# Design review: a minibinder against a DUF4442 domain-containing protein

The binder covers a mostly helical, hydrophobic surface of a DUF4442 domain-containing protein, bordered by a loop tyrosine and a group of basic side chains.

Target sequence: MSLAPLKKAWAFLSPLPYGKTILSIGIGLFVPYTGTIRPRVLDLQPGYSKVLMRDKRVVRNHLNSVHAIALMNLAELSTGLALNFGLPDDAISILTKLEIEYHKKARGDLIAECSVLDVPKVISERHSFNIQVATRDKQGDIVTTAKAQWLVGPARR

The starting minibinder has 66 residues and meets this surface mainly through two helices and two strands.

Starting sequence: DDDDDEEDEEEEDLYRQAVAAFQAARDQGPDSKVTVRFRRTANGKRLPPIVIEFPFELFAGDEYDQ

The two are predicted to dock like this:
């Protein structure tokens, strides 16, 4: 999946009223599994993402809390966005490891905030990035922490 | 409580309208525009709708390459 359209779409839509929500819906339509959690991308910058997941029935488990796998989906998305928004357009990235810890029952709207230091602007060889993300509830409490390993390389070769 | 319910309905309407607009543009092809018409309510009253238009190609770059 090419990320070049995402950068253009963000630049065009993010300054518009409801543009971030429309972009987020577009992401979910073009990446349907990601769309199952109906993510709301609140901010994107190279090496940074902030993503909202609303506590709706579609993401709940049988105990009426946010499903553990929805939280993993959110972690994958937020780490991927933070990294890939900073990578050159000809870079390819693949998730190779994802670990998550659940610290608190996840209820209510949740925000995943991810930062990646020193995303290179030129990718000439394969490199692994280890990225951490925390997801917080409305009270500011951490409900999950996750560690993602992304393998990045040039599109050619 | 009632404000939250109206916000949820507006959010669902935006979602439905955006999905429909994306699908319509996909069916028309890569040179089409996505036109999203979103209804809003403030203080219990309906506001004029917001219309957001953008090129479908912002999302469909590689999908339409030959």

All structures and binding effects described here, however plausible, are computed rather than measured. Each variant is made from the incumbent, the best design so far. Target residues are always identified as such, and all others belong to the binder.

1. Glu12 to Asp with Leu58 to Met ranks far lower than the starting design, which stays. Asp12 keeps the salt bridge to target Arg38. In helix 2, Met58 retains target Ala9 and Phe12 but loses target Lys8, while Pro55 leaves target Phe12. Branched leucine may fit better here, though neither substitution is isolated.

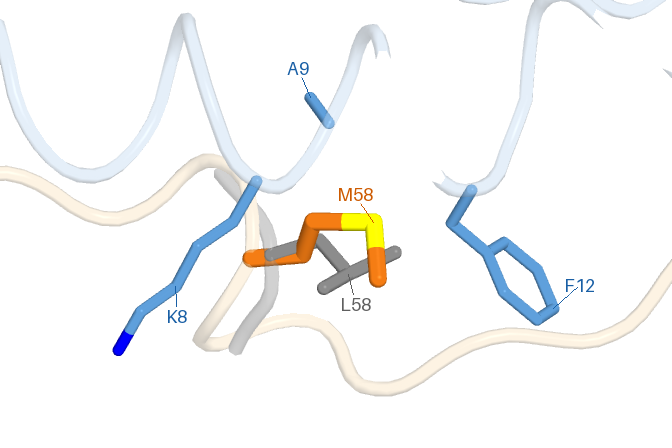
Leu58 to Met, with the old side chain gray, the new one orange, and target Lys8, Ala9 and Phe12 blue. Throughout, dashed lines are the polar contacts of just the one model drawn; some don't hold up in repeat predictions, and the text doesn't count them.

2. Glu12 to Tyr with Asp62 to His is predicted to be harmless, but is not kept. Helix 1 gives up its salt bridge to target Arg38, and loop residue 62 its faint contact with target Ser2. The bridge may be dispensable, or offset by a new hydrogen bond from Glu10 to target Tyr18.

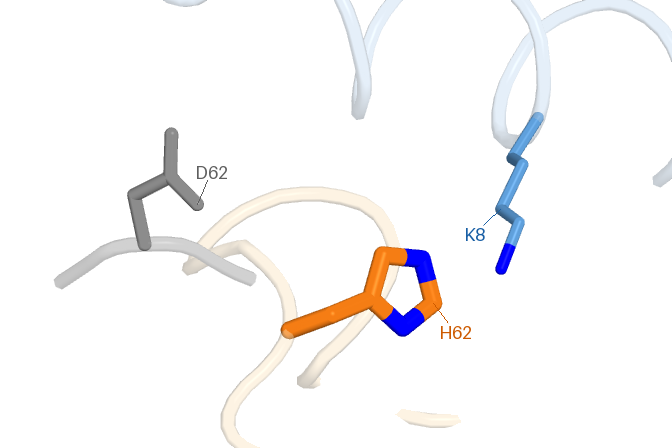
Asp62 to His near target Lys8, with the old binder laid onto the new pose.

3. Arg40 to Ser with Leu58 to Ala gives a large predicted loss and is dropped. Loop residue 40 no longer rests against target Tyr18. Where leucine lay against target Lys8, Ala9 and Phe12, alanine only grazes that helix. Both shortenings remove packing, so either could be responsible.

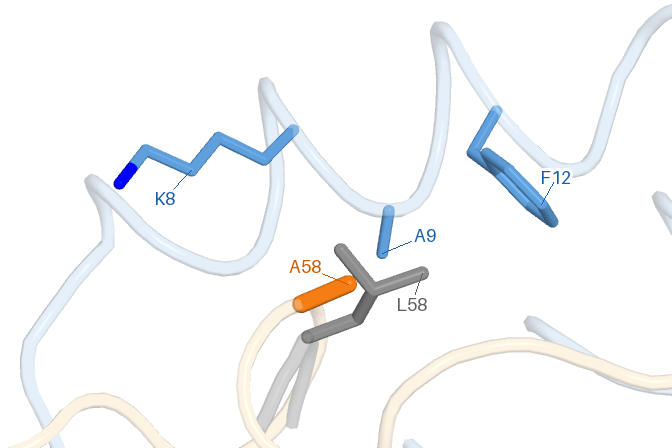
Leu58 to Ala beside target Lys8, Ala9 and Phe12.

4. Arg40 to Pro with Ala60 to Val ranks higher and becomes the incumbent. In helix 2, valine packs against target Phe30, which alanine hardly reached. Pro40 has less contact with target Tyr18 than arginine had, but Glu10 gains a hydrogen bond to that tyrosine. Added hydrophobic burial and a stiffer loop are both possible causes.

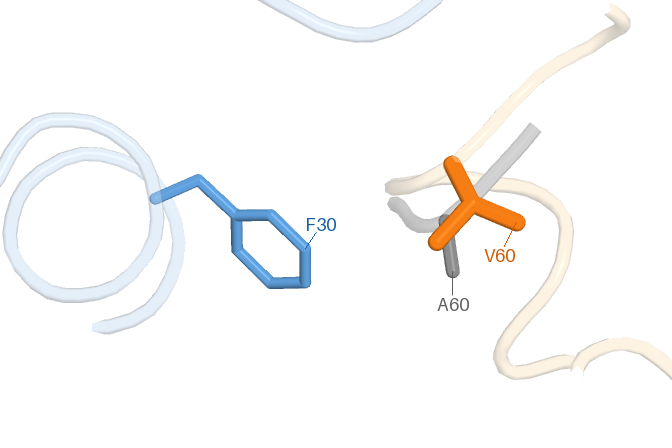
Ala60 to Val beside target Phe30.

5. With Asp2 to Glu and Phe54 to Leu, the design is predicted to bind far worse, so the incumbent stands. Position 2 has no lasting target contact in either form. On strand 2, Leu54 holds target Phe12 and Leu13 but misses target Ile22, suggesting that the phenylalanine ring is needed to span this patch.

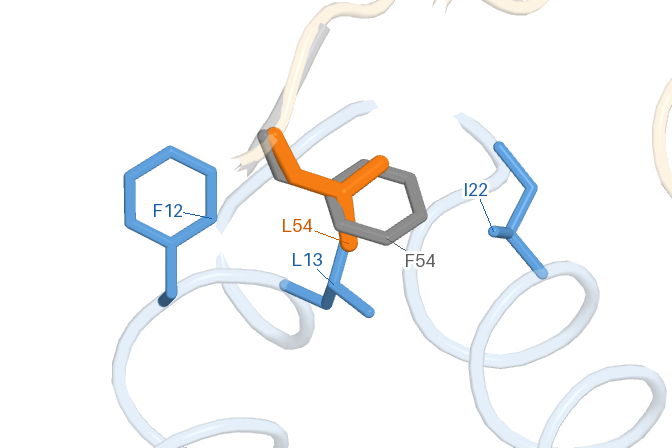
Phe54 to Leu among target Phe12, Leu13 and Ile22.

6. Asp8 to Glu, Glu10 to Phe, Ala42 to Glu and Ile52 to Val bring a predicted gain, and all are carried forward. In helix 1, Phe10 replaces a hydrogen bond to target Tyr18 with ring packing, while Glu8 bridges to target Lys56 but no longer to target Arg54. On strand 2, Val52 keeps target Ile22 and trades target Tyr18 for target Leu16. Glu42 makes no steady contact. Elsewhere, Ile50 gains packing with target Pro17, and Glu11 with target Arg54. A better fit around the tyrosine's loop is plausible, but no single substitution can be credited.

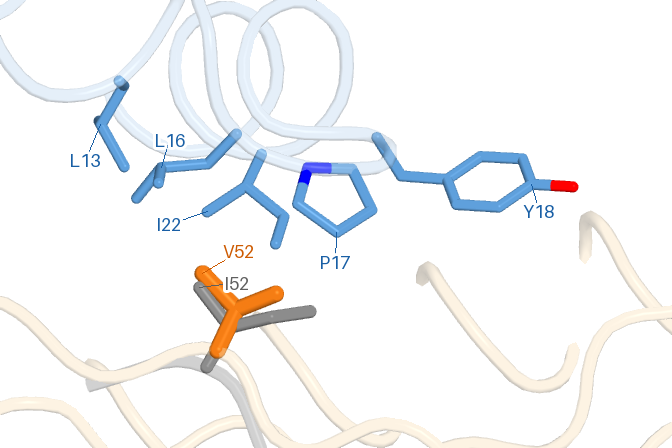
Ile52 to Val with target Leu16, Pro17, Tyr18 and Ile22.

7. Asp3 to Glu with Glu57 to Lys leaves the ranking about the same and is not adopted. Neither helical position engages the target before or after, which probably explains why even a charge reversal passes unnoticed.

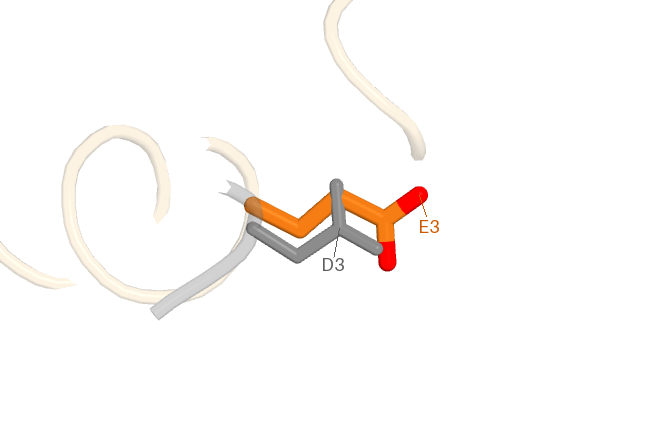
Asp3 to Glu, with no target residue close enough to draw.

8. Asp13 to Glu, Gln17 to Asn, Val52 to Ile and Glu57 to Lys are predicted to be tolerated, without displacing the incumbent. Only position 52 meets the target, and either branched side chain reaches target Leu16 and Ile22. Glu42 gains a hydrogen bond to target Tyr18 as Ile50 loses target Pro17, changes that may cancel.

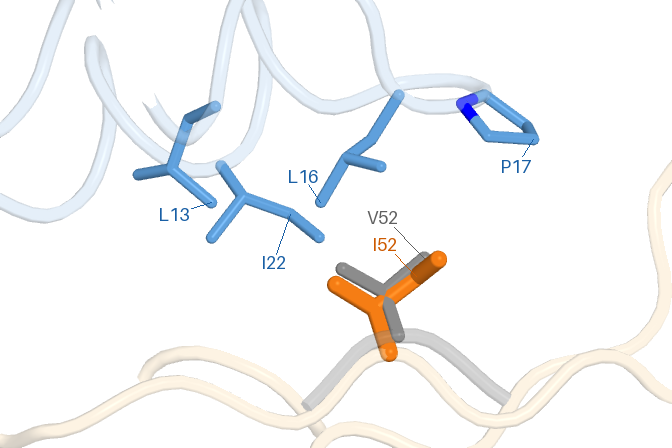
Val52 to Ile near target Leu13, Leu16, Pro17 and Ile22.

9. Glu11 to Leu with Glu63 to Asp ranks about level with the incumbent, which stays. Leucine in helix 1 forfeits salt bridges to target Arg40 and Arg54, though Glu8 picks up the latter, perhaps compensating. Loop residue 63 remains free of steady contact.

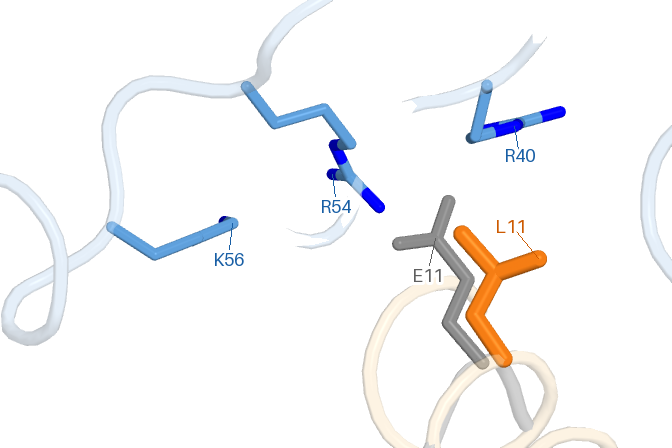
Glu11 to Leu facing target Arg40, Arg54 and Lys56.

10. Leu14 to Gln with Phe59 to Met is predicted to be very damaging and is discarded. Leu14 in helix 1 had covered target Tyr18 and Thr21, and Phe59 in helix 2 had nestled among target Met1, Leu13, Leu23, Gly26 and Phe30. The variant cannot be placed reliably on the target, so weakened hydrophobic anchoring is an inference from the old contacts alone.

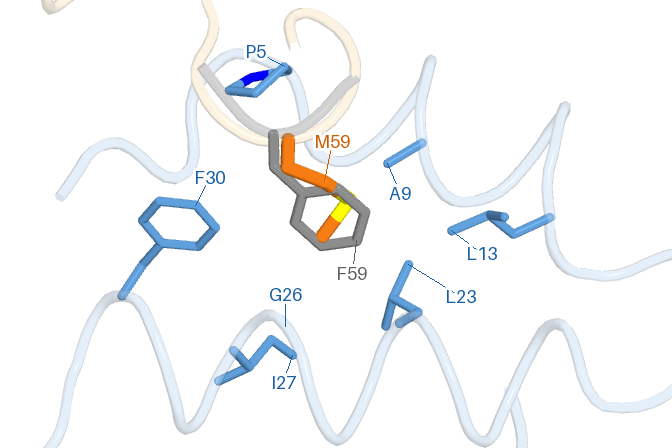
Phe59 to Met among target Leu13, Leu23, Gly26 and Phe30.

11. Thr41 to Ile with Glu57 to Lys is predicted to be advantageous, making this the new incumbent. Neither position steadily touches the target, before or after. Glu42 gains a hydrogen bond to target Tyr18, but that bond and Lys57 both appeared in variant 8 without a net benefit. Ile41 may help shape its loop; the contacts do not explain the gain.

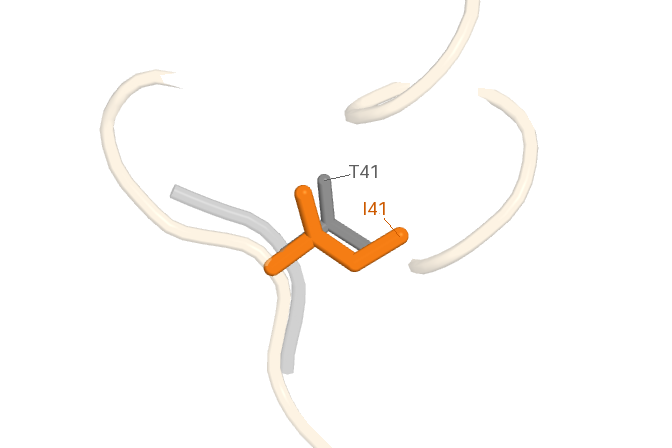
Thr41 to Ile, with no target residue near enough to show.

12. Leu58 to Tyr with Phe59 to Ser ranks far lower and is set aside. Tyr58 only brushes the helix that leucine packed against, and Ser59 abandons target Leu13, Leu23, Gly26 and Phe30. Phe56 also comes off target Phe30. A small polar side chain seems ill suited to this greasy site, and tyrosine may be too bulky next door.

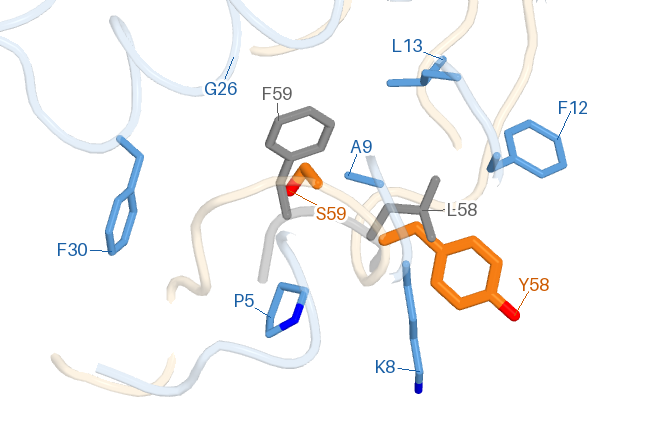
Leu58 to Tyr and Phe59 to Ser with target Lys8, Phe12, Leu13 and Phe30.

13. Asp13 to Glu with Asp27 to Glu is predicted to be neutral and is not retained. Both helix 1 positions keep their charge and still lack stable target contacts.

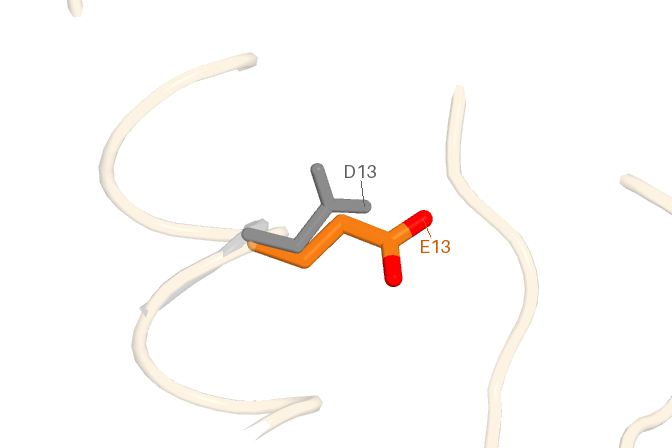
Asp13 to Glu, with no target residue within drawing range.

14. Glu8 to Pro, Glu12 to Lys, Phe54 to Ala and Gln66 to Leu produce a predicted loss, and the incumbent remains. Positions 8 and 12 lose their bridges to target Lys56 and Arg38, Ala54 loses target Ile22, and position 66 no longer grazes target Arg156. The binder shifts, with Glu7 taking over target Lys56 and Phe59 leaving target Gly26. Lost ring packing and a proline in helix 1 may both contribute. The contacts do not explain why the loss is milder than in variant 5.

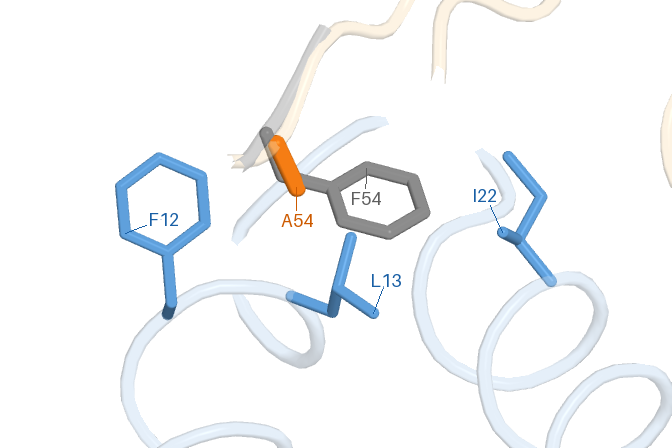
Phe54 to Ala among target Phe12, Leu13 and Ile22.

15. Phe54 to Trp with Phe59 to Tyr is predicted to bind far worse and is rejected. No trustworthy bound arrangement emerges. The two phenylalanines had shared target Leu13 in the hydrophobic patch, which may lack room for a larger ring or a partner for a hydroxyl.

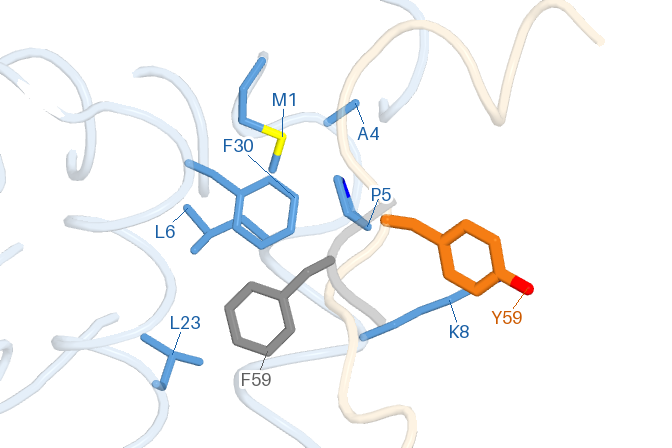
Phe59 to Tyr near target Pro5, Leu23 and Phe30, with the variant laid onto the earlier design's pose.

16. Glu8 to Asp, Phe10 to Tyr, Glu11 to Ile and Phe22 to Tyr are together predicted to be very harmful, and none is kept. Tyr10 still lies against target Tyr18. Ile11 loses its bridges while Asp8 adds one to target Arg54, much like the exchange tolerated in variant 9. In helix 1, Tyr22 keeps its old partners, adds target Ile25 and hydrogen-bonds to the backbone of target Ile22. Leu14 also reaches target Ile22, and Ile50 moves from target Pro17 to target Tyr18. Burying the Tyr22 hydroxyl may cost more than its bond repays, but this is not isolated.

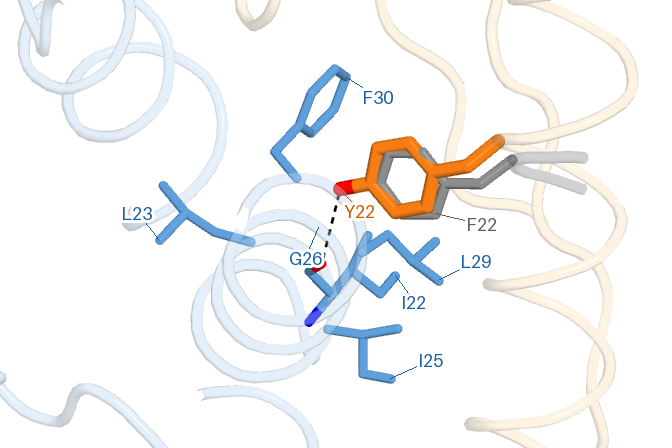
Phe22 to Tyr against target Ile22, Ile25, Gly26 and Leu29.

17. Leu14 to Tyr with Phe38 to Tyr gives a large predicted loss, leaving the incumbent in place. Tyr14 adds contact with target Ile22, and Tyr38 on strand 1 still meets target Tyr18. However, Pro40 and Glu42 both let go of target Tyr18, and Glu8 loses target Lys56. The extra bulk may crowd the binder's loop away.

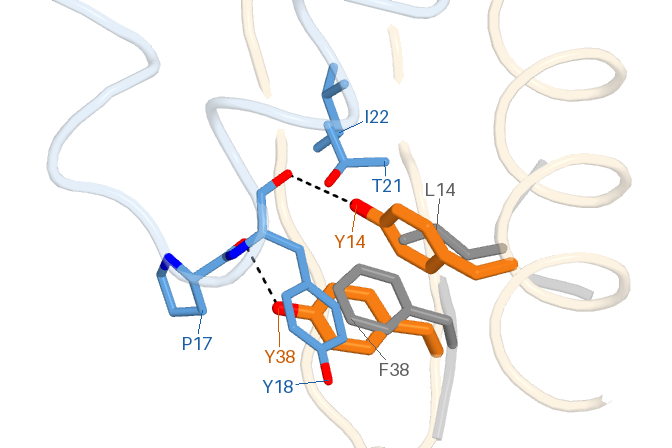
Leu14 to Tyr and Phe38 to Tyr around target Pro17, Tyr18, Thr21 and Ile22.

The best design overall is variant 11, which ranks far higher than the start and has a confidently predicted interface. It carries Asp8 to Glu, Glu10 to Phe, Arg40 to Pro, Thr41 to Ile, Ala42 to Glu, Ile52 to Val, Glu57 to Lys and Ala60 to Val.

Final sequence: DDDDDEEEEFEEDLYRQAVAAFQAARDQGPDSKVTVRFRPIENGKRLPPIVVEFPFKLFVGDEYDQ

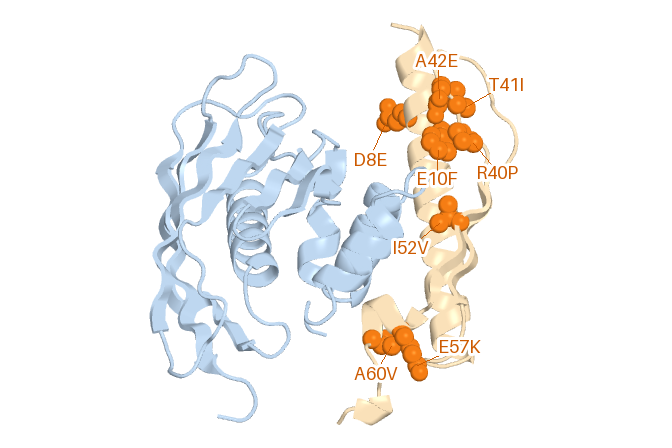
The final complex, with the target pale blue, the binder pale orange and side chains that differ from the start as orange spheres.

The predictions favor closely fitted hydrophobic side chains over the target's helices: Phe54 spanning target Phe12, Leu13 and Ile22; Leu58 against target Lys8, Ala9 and Phe12; Phe59 and Val60 at target Phe30; and Phe22 over target Gly26. Around target Tyr18 they favor Phe10, Leu14 and Phe38, with a loop of Pro40, Ile41 and Glu42. Position 52 accepts valine or isoleucine. Acids at positions 8, 11 and 12 complement the basic border, although the bridges from either 11 or 12 appear expendable.

Because substitutions came in groups, these assignments are inferences. On that evidence, the predictions argue against shrinking or reshaping positions 54, 58 and 59, placing polar or bulkier residues at 14, and replacing phenylalanine with tyrosine at 22, 38 or 59, even where contacts seem preserved.